Target, 5-carboxymethyl-2-hydroxymuconate isomerase from Pseudomonadaceae: MPHIAIDYTANLAGDLQPLGLPRKLHEAALALGVFPLNGLRTFARAIDHYHVGADTCDEAFIQIQVRIAPGRPEELRQRIVDTLFATAEQALATLIDKRPVGLQLEITEFDRRLTRMAGSLPTA

Starting nanobody, numbered sequentially along the chain: QVQLQESGGGLVQAGGSLRLSCAASGSLNDTDIFGWYRQAPGKQREFVAISIGGLFLTAGSVKGRFTISRDNAKNTVYLQMNSLEPEDTAVYYCNVFRGGRIYWGQGTQVTVSA

Modelled complex:
């Protein structure tokens, strides 16, 4: 059940949406071939109340959290982070070149014992 | 099991170019994910480039200078490195992700002199 959550400062909204970051991350994650299809969910949220750095030149921030099931070996987790971060950097290249924006991506593992799942999405 | 052999490394002057090759044992699958990584002395291994699902992606630190490509007929993946800088000095490794596992080559040295 991997989730790709994108939080961005609201001062990016107009510049970010044409770049298609959620779709590009979703497609890269599918191409890795390591996630169940209907467990993969990618979404973005605008953050209205924020401070970034010195807060003097309209600084912006994009944070990407990827939550995955535990049990994958370290090399595979590194492959996932490298692939998804490179995808984000490439998708955001013109934005990063034009204005002060930070980009961060991290992977976390959820606790399987404290997670429940249900629904009617097709299984793979 | 996949065996990988890098070649094409060497000594080059700053501003120069090199093309690294990574020859794979056996045929390449469309779902294989190839990567280039590098490791400078005393530093952690660093992502350079990846070929995944028809996409070719590079790390921001080599953006515009390095290009990954693949030739399925030759079972080979390439890294074209242009505008080389002394900071690019490292051992360069290719790898492939196949069947849930990552297989690494032995590496090729690239040295960029000022």
């Amino acid at each position: 059940m991997p989730h790709i959550a994108i939080d961005y400062t609201a001062n990016l909204a107009g510049d970010l949406q044409p770049l298609g970051l959620p779709r590009k991350l979703h497609e890269a994650a599918l191409a890795l071939g390591v996630f169940p299809l209907n467990g993969l969910r990618t979404f973005a949220r605008a953050i209205d109340h924020y401070h970034v750095g010195a807060d003097t030149c309209d600084e912006a921030f994009i944070q990407i959290q990827v939550r995955i099931a535990p049990g994958r070996p370290e090399e595979l987790r590194q492959r996932i982070v490298d692939t998804l971060f490179a995808t984000a950097e490439q998708a955001l290249a013109t934005l990063i070149d034009k204005r002060p924006v930070g980009l961060q991506l991290e992977i976390t593992e959820f606790d399987r014992r404290l997670t429940r799942m249900a629904g009617s999405l097709p299984t793979a | 099991q996949v065996q990988l052999q890098e070649s094409g490394g060497g000594l080059v002057q700053a501003g120069g170019s090199l093309r690294l090759s990574c020859a794979a044992s056996g045929s390449l699958n469309d779902t294989d994910i190839f990567g280039w990584y590098r490791q400078a002395p005393g530093k952690q291994r660093e992502f350079v480039a990846i070929s995944i699902g028809g996409l070719f992606l590079t790390a921001g630190s080599v953006k515009g200078r390095f290009t990954i490509s693949r030739d399925n007929a030759k079972n080979t993946v390439y890294l074209q490195m242009n505008s080389l800088e002394p900071e690019d000095t490292a051992v360069y490794y290719c790898n492939v992700f196949r069947g849930g596992r990552i297989y690494w080559g032995q590496g090729t040295q690239v040295t960029v002199s000022a």

All structures and binding changes here are computed predictions, not experimental observations.

## Step 1: L57I

Binder L57, in CDR2, rests against target A86, T87 and Q90. With L57I, the prediction comes out about level, and the starting design remains the incumbent. Isoleucine keeps A86 and T87 but loses Q90, a loss that seems to cost little in this design.

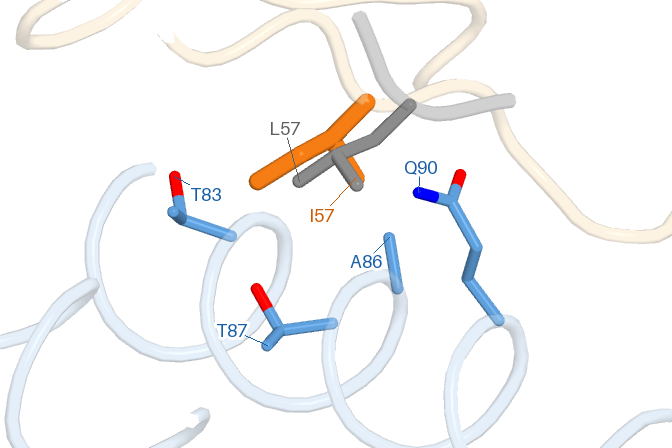
L57I beside target T83, A86, T87 and Q90, with the old side chain gray, the new one orange and target residues blue. Here and below, any dashes link polar atoms that lie close in one sampled model; the text counts only contacts that most of the models share.

## Step 2: I33S and G100E

Binder I33, in CDR1, touches target L32 and makes a backbone hydrogen bond to R79, while G100, in CDR3, has no steady contact. Together, I33S and G100E come out ahead in the prediction and are carried forward. S33 gives up L32 but adds hydrogen bonding to R79, and E100 lies against target L76. A small polar side chain plausibly suits the arginine, but neither mutation is tested alone, so the credit cannot be assigned.

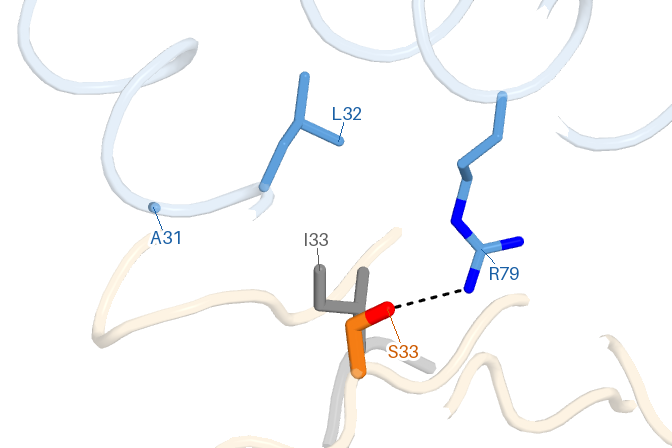
I33S with target A31, L32 and R79.

## Step 3: I52Y and F97K

Binder I52, in CDR2, contacts target A31 and L32, and F97, in CDR3, contacts L76 and R79. The prediction puts I52Y with F97K far behind the incumbent. The model finds no reliable placement for this variant. Tyrosine may crowd the helix, or lysine may be unwelcome beside a leucine and a positively charged arginine.

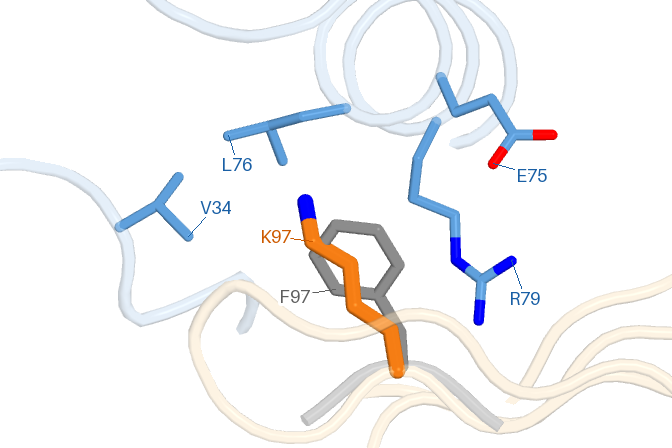
F97K, overlaid on the incumbent's pose, with target V34, E75, L76 and R79.

## Step 4: I102A

In CDR3, binder I102 leans on target E75. Trimming it with I102A leaves the design far behind in the prediction. No dependable binding arrangement emerges. The isoleucine's bulk may be needed to cover the target helix or to brace CDR3 itself.

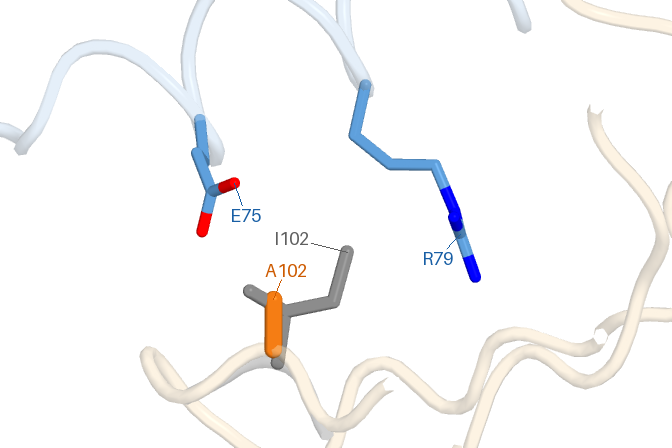
I102A, overlaid on the incumbent's pose, with target E75 and R79.

## Step 5: S33Y and L57N

Binder S33 hydrogen-bonds to target R79, and L57 now sits against T83 and A86. S33Y with L57N comes out far behind in the prediction. The variant's position on the target is uncertain. A large ring may not fit where serine does, and asparagine puts a polar group on a largely nonpolar patch, so either could be responsible.

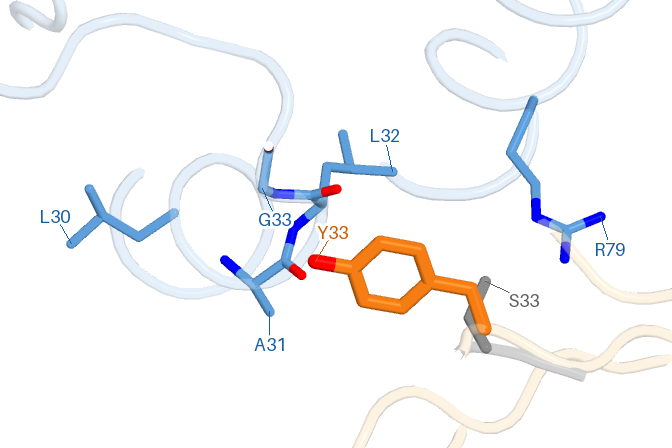
S33Y, overlaid on the incumbent's pose, with target L30, A31, L32, G33 and R79.

## Step 6: L55F

Binder L55, in CDR2, touches target A28. L55F comes out ahead in the prediction and joins I33S and G100E in the new incumbent. The ring spreads across target K24, E27 and A28. Elsewhere, binder L57 gains target T87, F97 gains L32, and E100 gains V34. The small alanine probably leaves room for a broad ring, which can also cover the hydrocarbon stems of the charged neighbors.

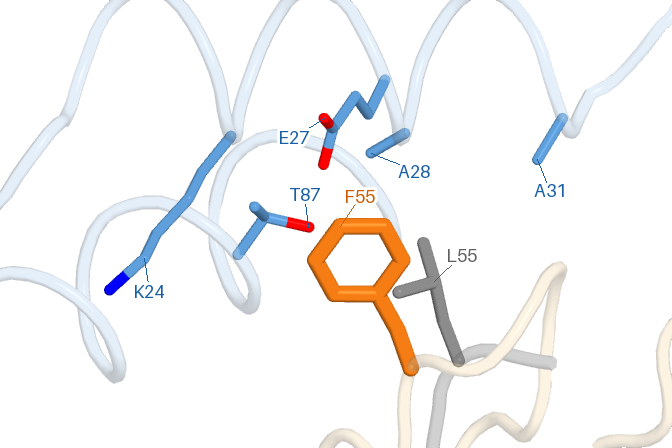
L55F with target K24, E27, A28, A31 and T87.

## Step 7: I52A and G53R

Binder I52 nestles against target A31, L32 and T83, while its CDR2 neighbor G53 only grazes A31. In the prediction, I52A with G53R comes out behind. A52 retains only A31, R53 adds no firm contact, and binder F55 loses target K24. Less nonpolar contact under CDR2 is a likely cause.

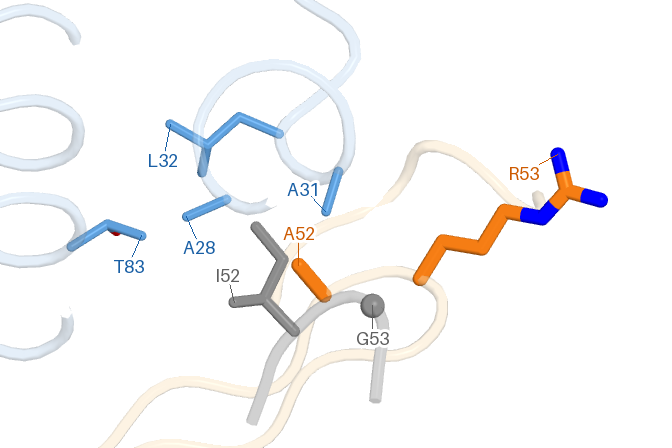
I52A and G53R with target A28, A31, L32 and T83.

## Step 8: I52A

I52A alone shortens the binder side chain that meets target A31, L32 and T83. It falls far behind in the prediction. Alanine hardly reaches A31, and binder F55 loses target K24 and E27, suggesting that isoleucine both fills this space and positions the loop. The contacts do not clearly explain why the loss is smaller when G53R is present.

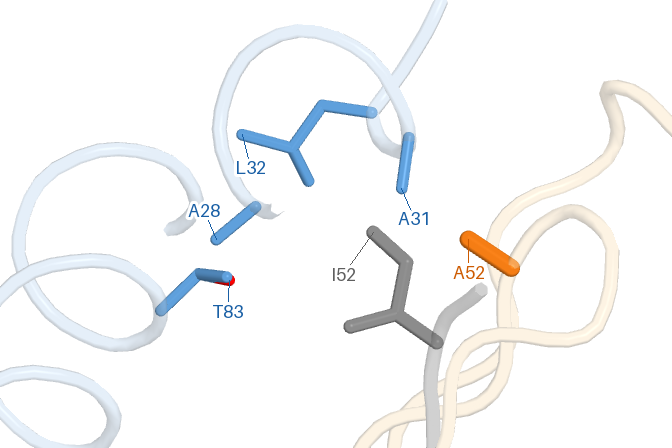
I52A with target A28, A31, L32 and T83.

## Step 9: F97I and I102A

Binder F97 lies among target L32, V34, L76 and R79, and I102 meets E75 and R79. Combining F97I and I102A puts the design far behind in the prediction. The model cannot settle on a complex. Both mutations remove bulk from CDR3, and I102A is already costly alone in step 4, so this says little about F97I.

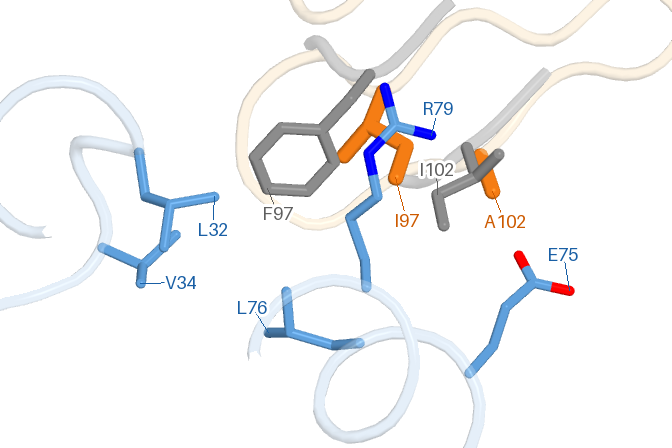
F97I and I102A, overlaid on the incumbent's pose, with target L32, V34, E75, L76 and R79.

## Step 10: G53R

G53R by itself replaces the binder glycine that skims target A31. The prediction places it behind the incumbent. Arginine also just brushes A31, while binder I52 loses target T83, F55 loses K24, and F97 loses L32. Glycine may allow a loop shape that arginine disturbs without offering anything in return.

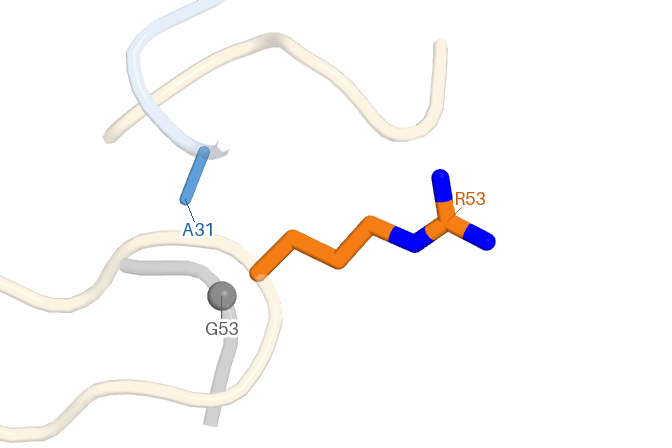
G53R with target A31.

## Step 11: T31F and L57I

Binder T31, in CDR1, has no lasting target contact, and L57 spans target T83, A86 and T87. T31F with L57I ends up far behind in the prediction. F31 finds no steady partner, I57 loses T83, and binder S33 loses its backbone hydrogen bond to target R79. Either mutation could be unsettling the loops.

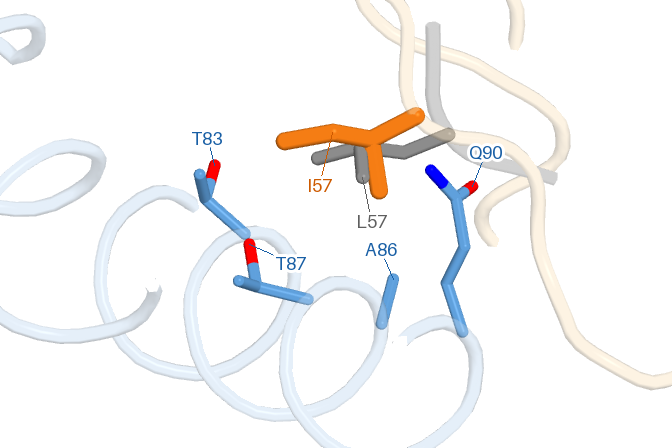
L57I with target T83, A86, T87 and Q90.

## Step 12: L57I

L57I is tried alone on the present incumbent, whose leucine contacts target T83, A86 and T87. It comes out far behind in the prediction. I57 lets go of T83, and binder F55 loses target K24 and A28. The same mutation is neutral in step 1, so its effect depends on the surrounding design. Isoleucine branches closer to the backbone, which may matter once CDR2 has to seat F55.

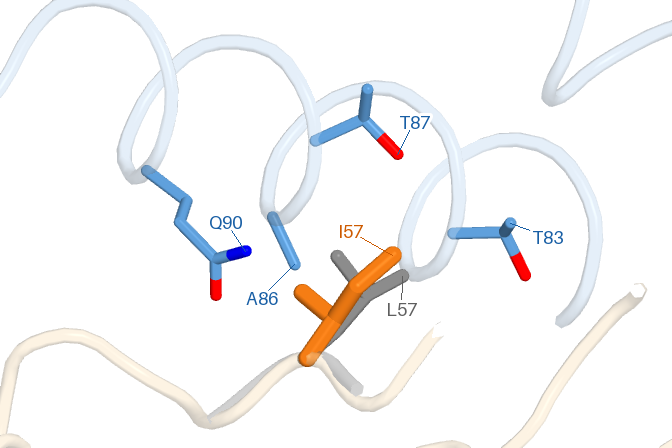
L57I against target T83, A86, T87 and Q90.

## Step 13: L57I and F97I

L57I, at the binder's contact with target T83, A86 and T87, is paired with F97I, at its contact with L32, V34, L76 and R79. The prediction has this variant far behind. The nanobody shifts, with I57 losing T83, I97 losing L32 and V34, and binder F55 leaving target K24, E27 and A28. Isoleucine seems too short to replace the ring, though L57I alone could account for a large drop.

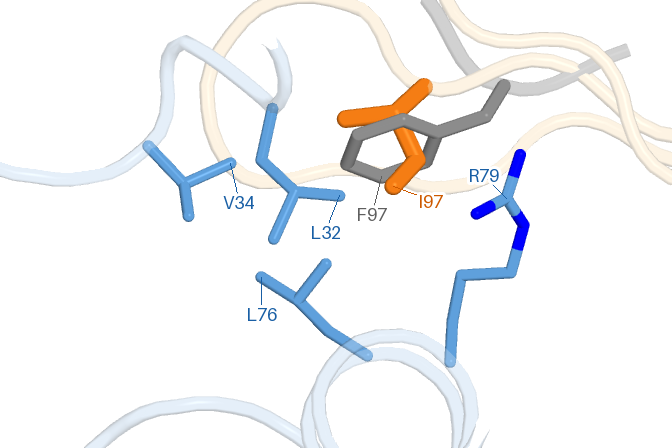
F97I with target L32, V34, L76 and R79.

## Step 14: L57I and I102A

Binder L57 covers target T83, A86 and T87, and I102 covers E75 and R79. With L57I and I102A together, the design lands far behind in the prediction. The nanobody moves, putting I57 against target P73, E75 and L76 and leaving A102 faintly touching R112. Binder Y37 also loses its hydrogen bond to target D82. The new contacts probably reflect a loss of anchoring at the original site.

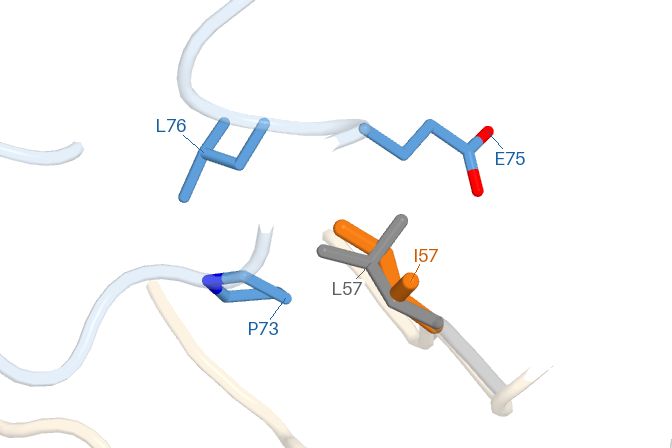
L57I with target P73, E75 and L76, the old binder overlaid on the new pose.

## Step 15: F34M

Binder F34, in CDR1, has only a glancing contact with target R79. F34M comes out behind in the prediction. Methionine makes no steady contact, and neighboring S33 loses its backbone hydrogen bond to R79. A new salt bridge from binder E100 to target R72 does not make up the difference. The ring may mainly support the binder's own loop.

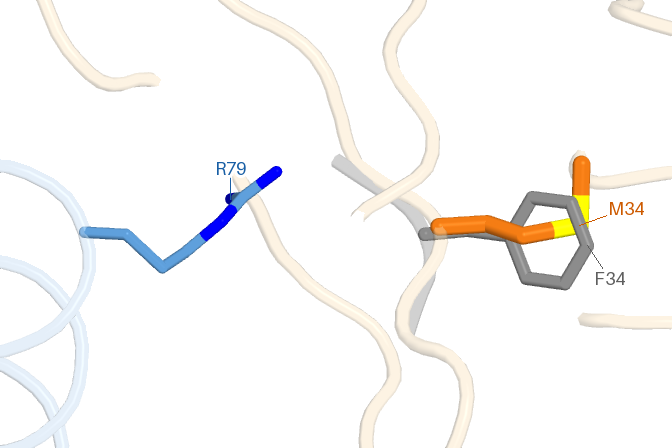
F34M with target R79.

## Step 16: F97I

F97I alone removes the binder ring lying among target L32, V34, L76 and R79. The incumbent stays far ahead of it in the prediction. The model gives no trustworthy docking for the variant. Since isoleucine is also hydrophobic, the size and flat shape of phenylalanine appear to be what this site needs.

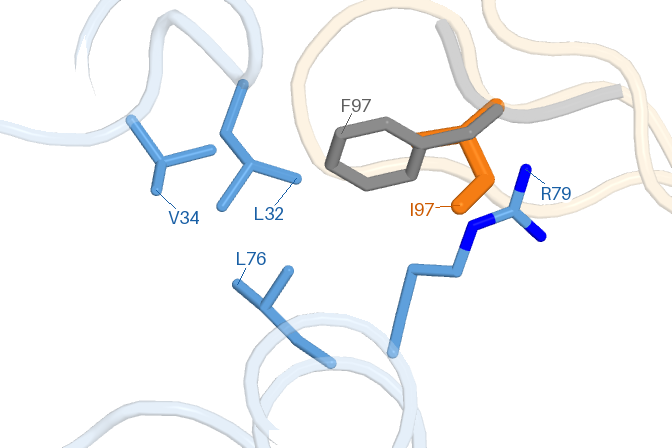
F97I, overlaid on the incumbent's pose, with target L32, V34, L76 and R79.

## Step 17: T58S

Binder T58, in CDR2, hydrogen-bonds to target Q90 through the backbone. T58S slips behind in the prediction. Serine is only loosely in touch with A86 and Q90, and binder F56 loses its own backbone bond to Q90. Threonine's methyl group may help hold this stretch in position for both bonds.

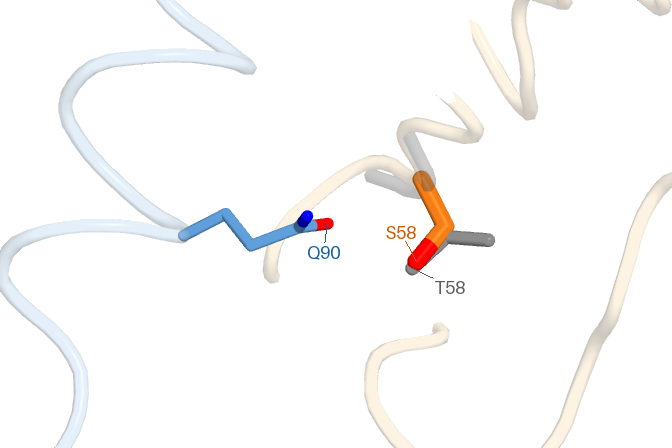
T58S with target Q90.

## Step 18: F56Y and L57T

Binder F56 makes a backbone hydrogen bond to target Q90, and L57 lies along T83, A86 and T87. F56Y with L57T comes out far behind in the prediction. Y56 scarcely meets Q90, while T57 keeps A86 and hydrogen-bonds to Q90 but loses T83 and T87. Binder F55 also leaves target K24 and E27. The new bond seems a poor trade for nonpolar contact, although the two mutations are not separated.

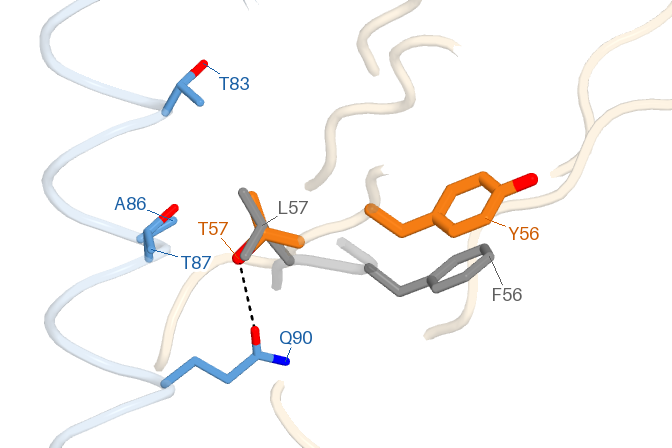
L57T and F56Y with target T83, A86, T87 and Q90.

## The final design

The best design is the incumbent from step 6, carrying I33S, G100E and L55F. It comes out far ahead of the start in the prediction, with moderate confidence in the modelled interface.

Final sequence: QVQLQESGGGLVQAGGSLRLSCAASGSLNDTDSFGWYRQAPGKQREFVAISIGGFFLTAGSVKGRFTISRDNAKNTVYLQMNSLEPEDTAVYYCNVFRGERIYWGQGTQVTVSA

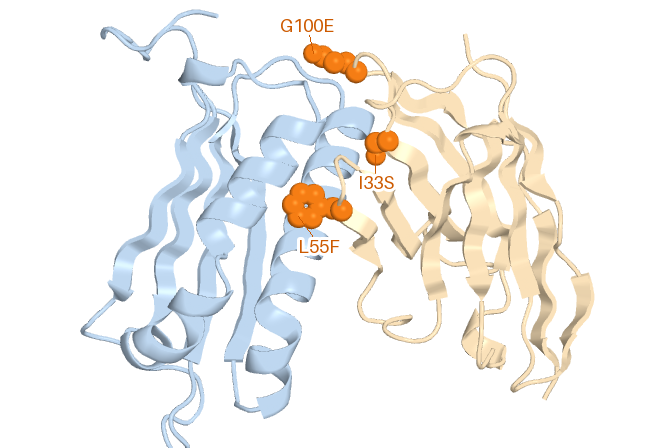
The final complex, with the target pale blue, the binder pale orange and side chains that differ from the start as orange spheres.

## What the target wants

The predictions favor close-fitting hydrophobic side chains across the target's helices. In CDR2, that means a ring at 55 over target K24, E27 and A28, isoleucine at 52 against A31, L32 and T83, and leucine at 57 along T83, A86 and T87. In CDR3, they favor phenylalanine at 97 among target L32, V34, L76 and R79, and the bulk of I102 beside E75.

Polar contacts complete the modelled interface. Binder S33 and N95 hydrogen-bond to target R79, Y37 to D82, W104 to E75, and F56 and T58 through the backbone to Q90, while K63 forms a salt bridge with D97. S33 and E100 are supported only as a pair, and N95 and the framework contacts are untested.

The predictions argue against shrinking binder positions 52, 97 or 102, and against isoleucine at 57 in the improved design. They also favor keeping F34, G53 and T58, which probably shape the loops. Even a conservative mutation can be costly here, and those that fall behind often pull binder F55 away from target K24.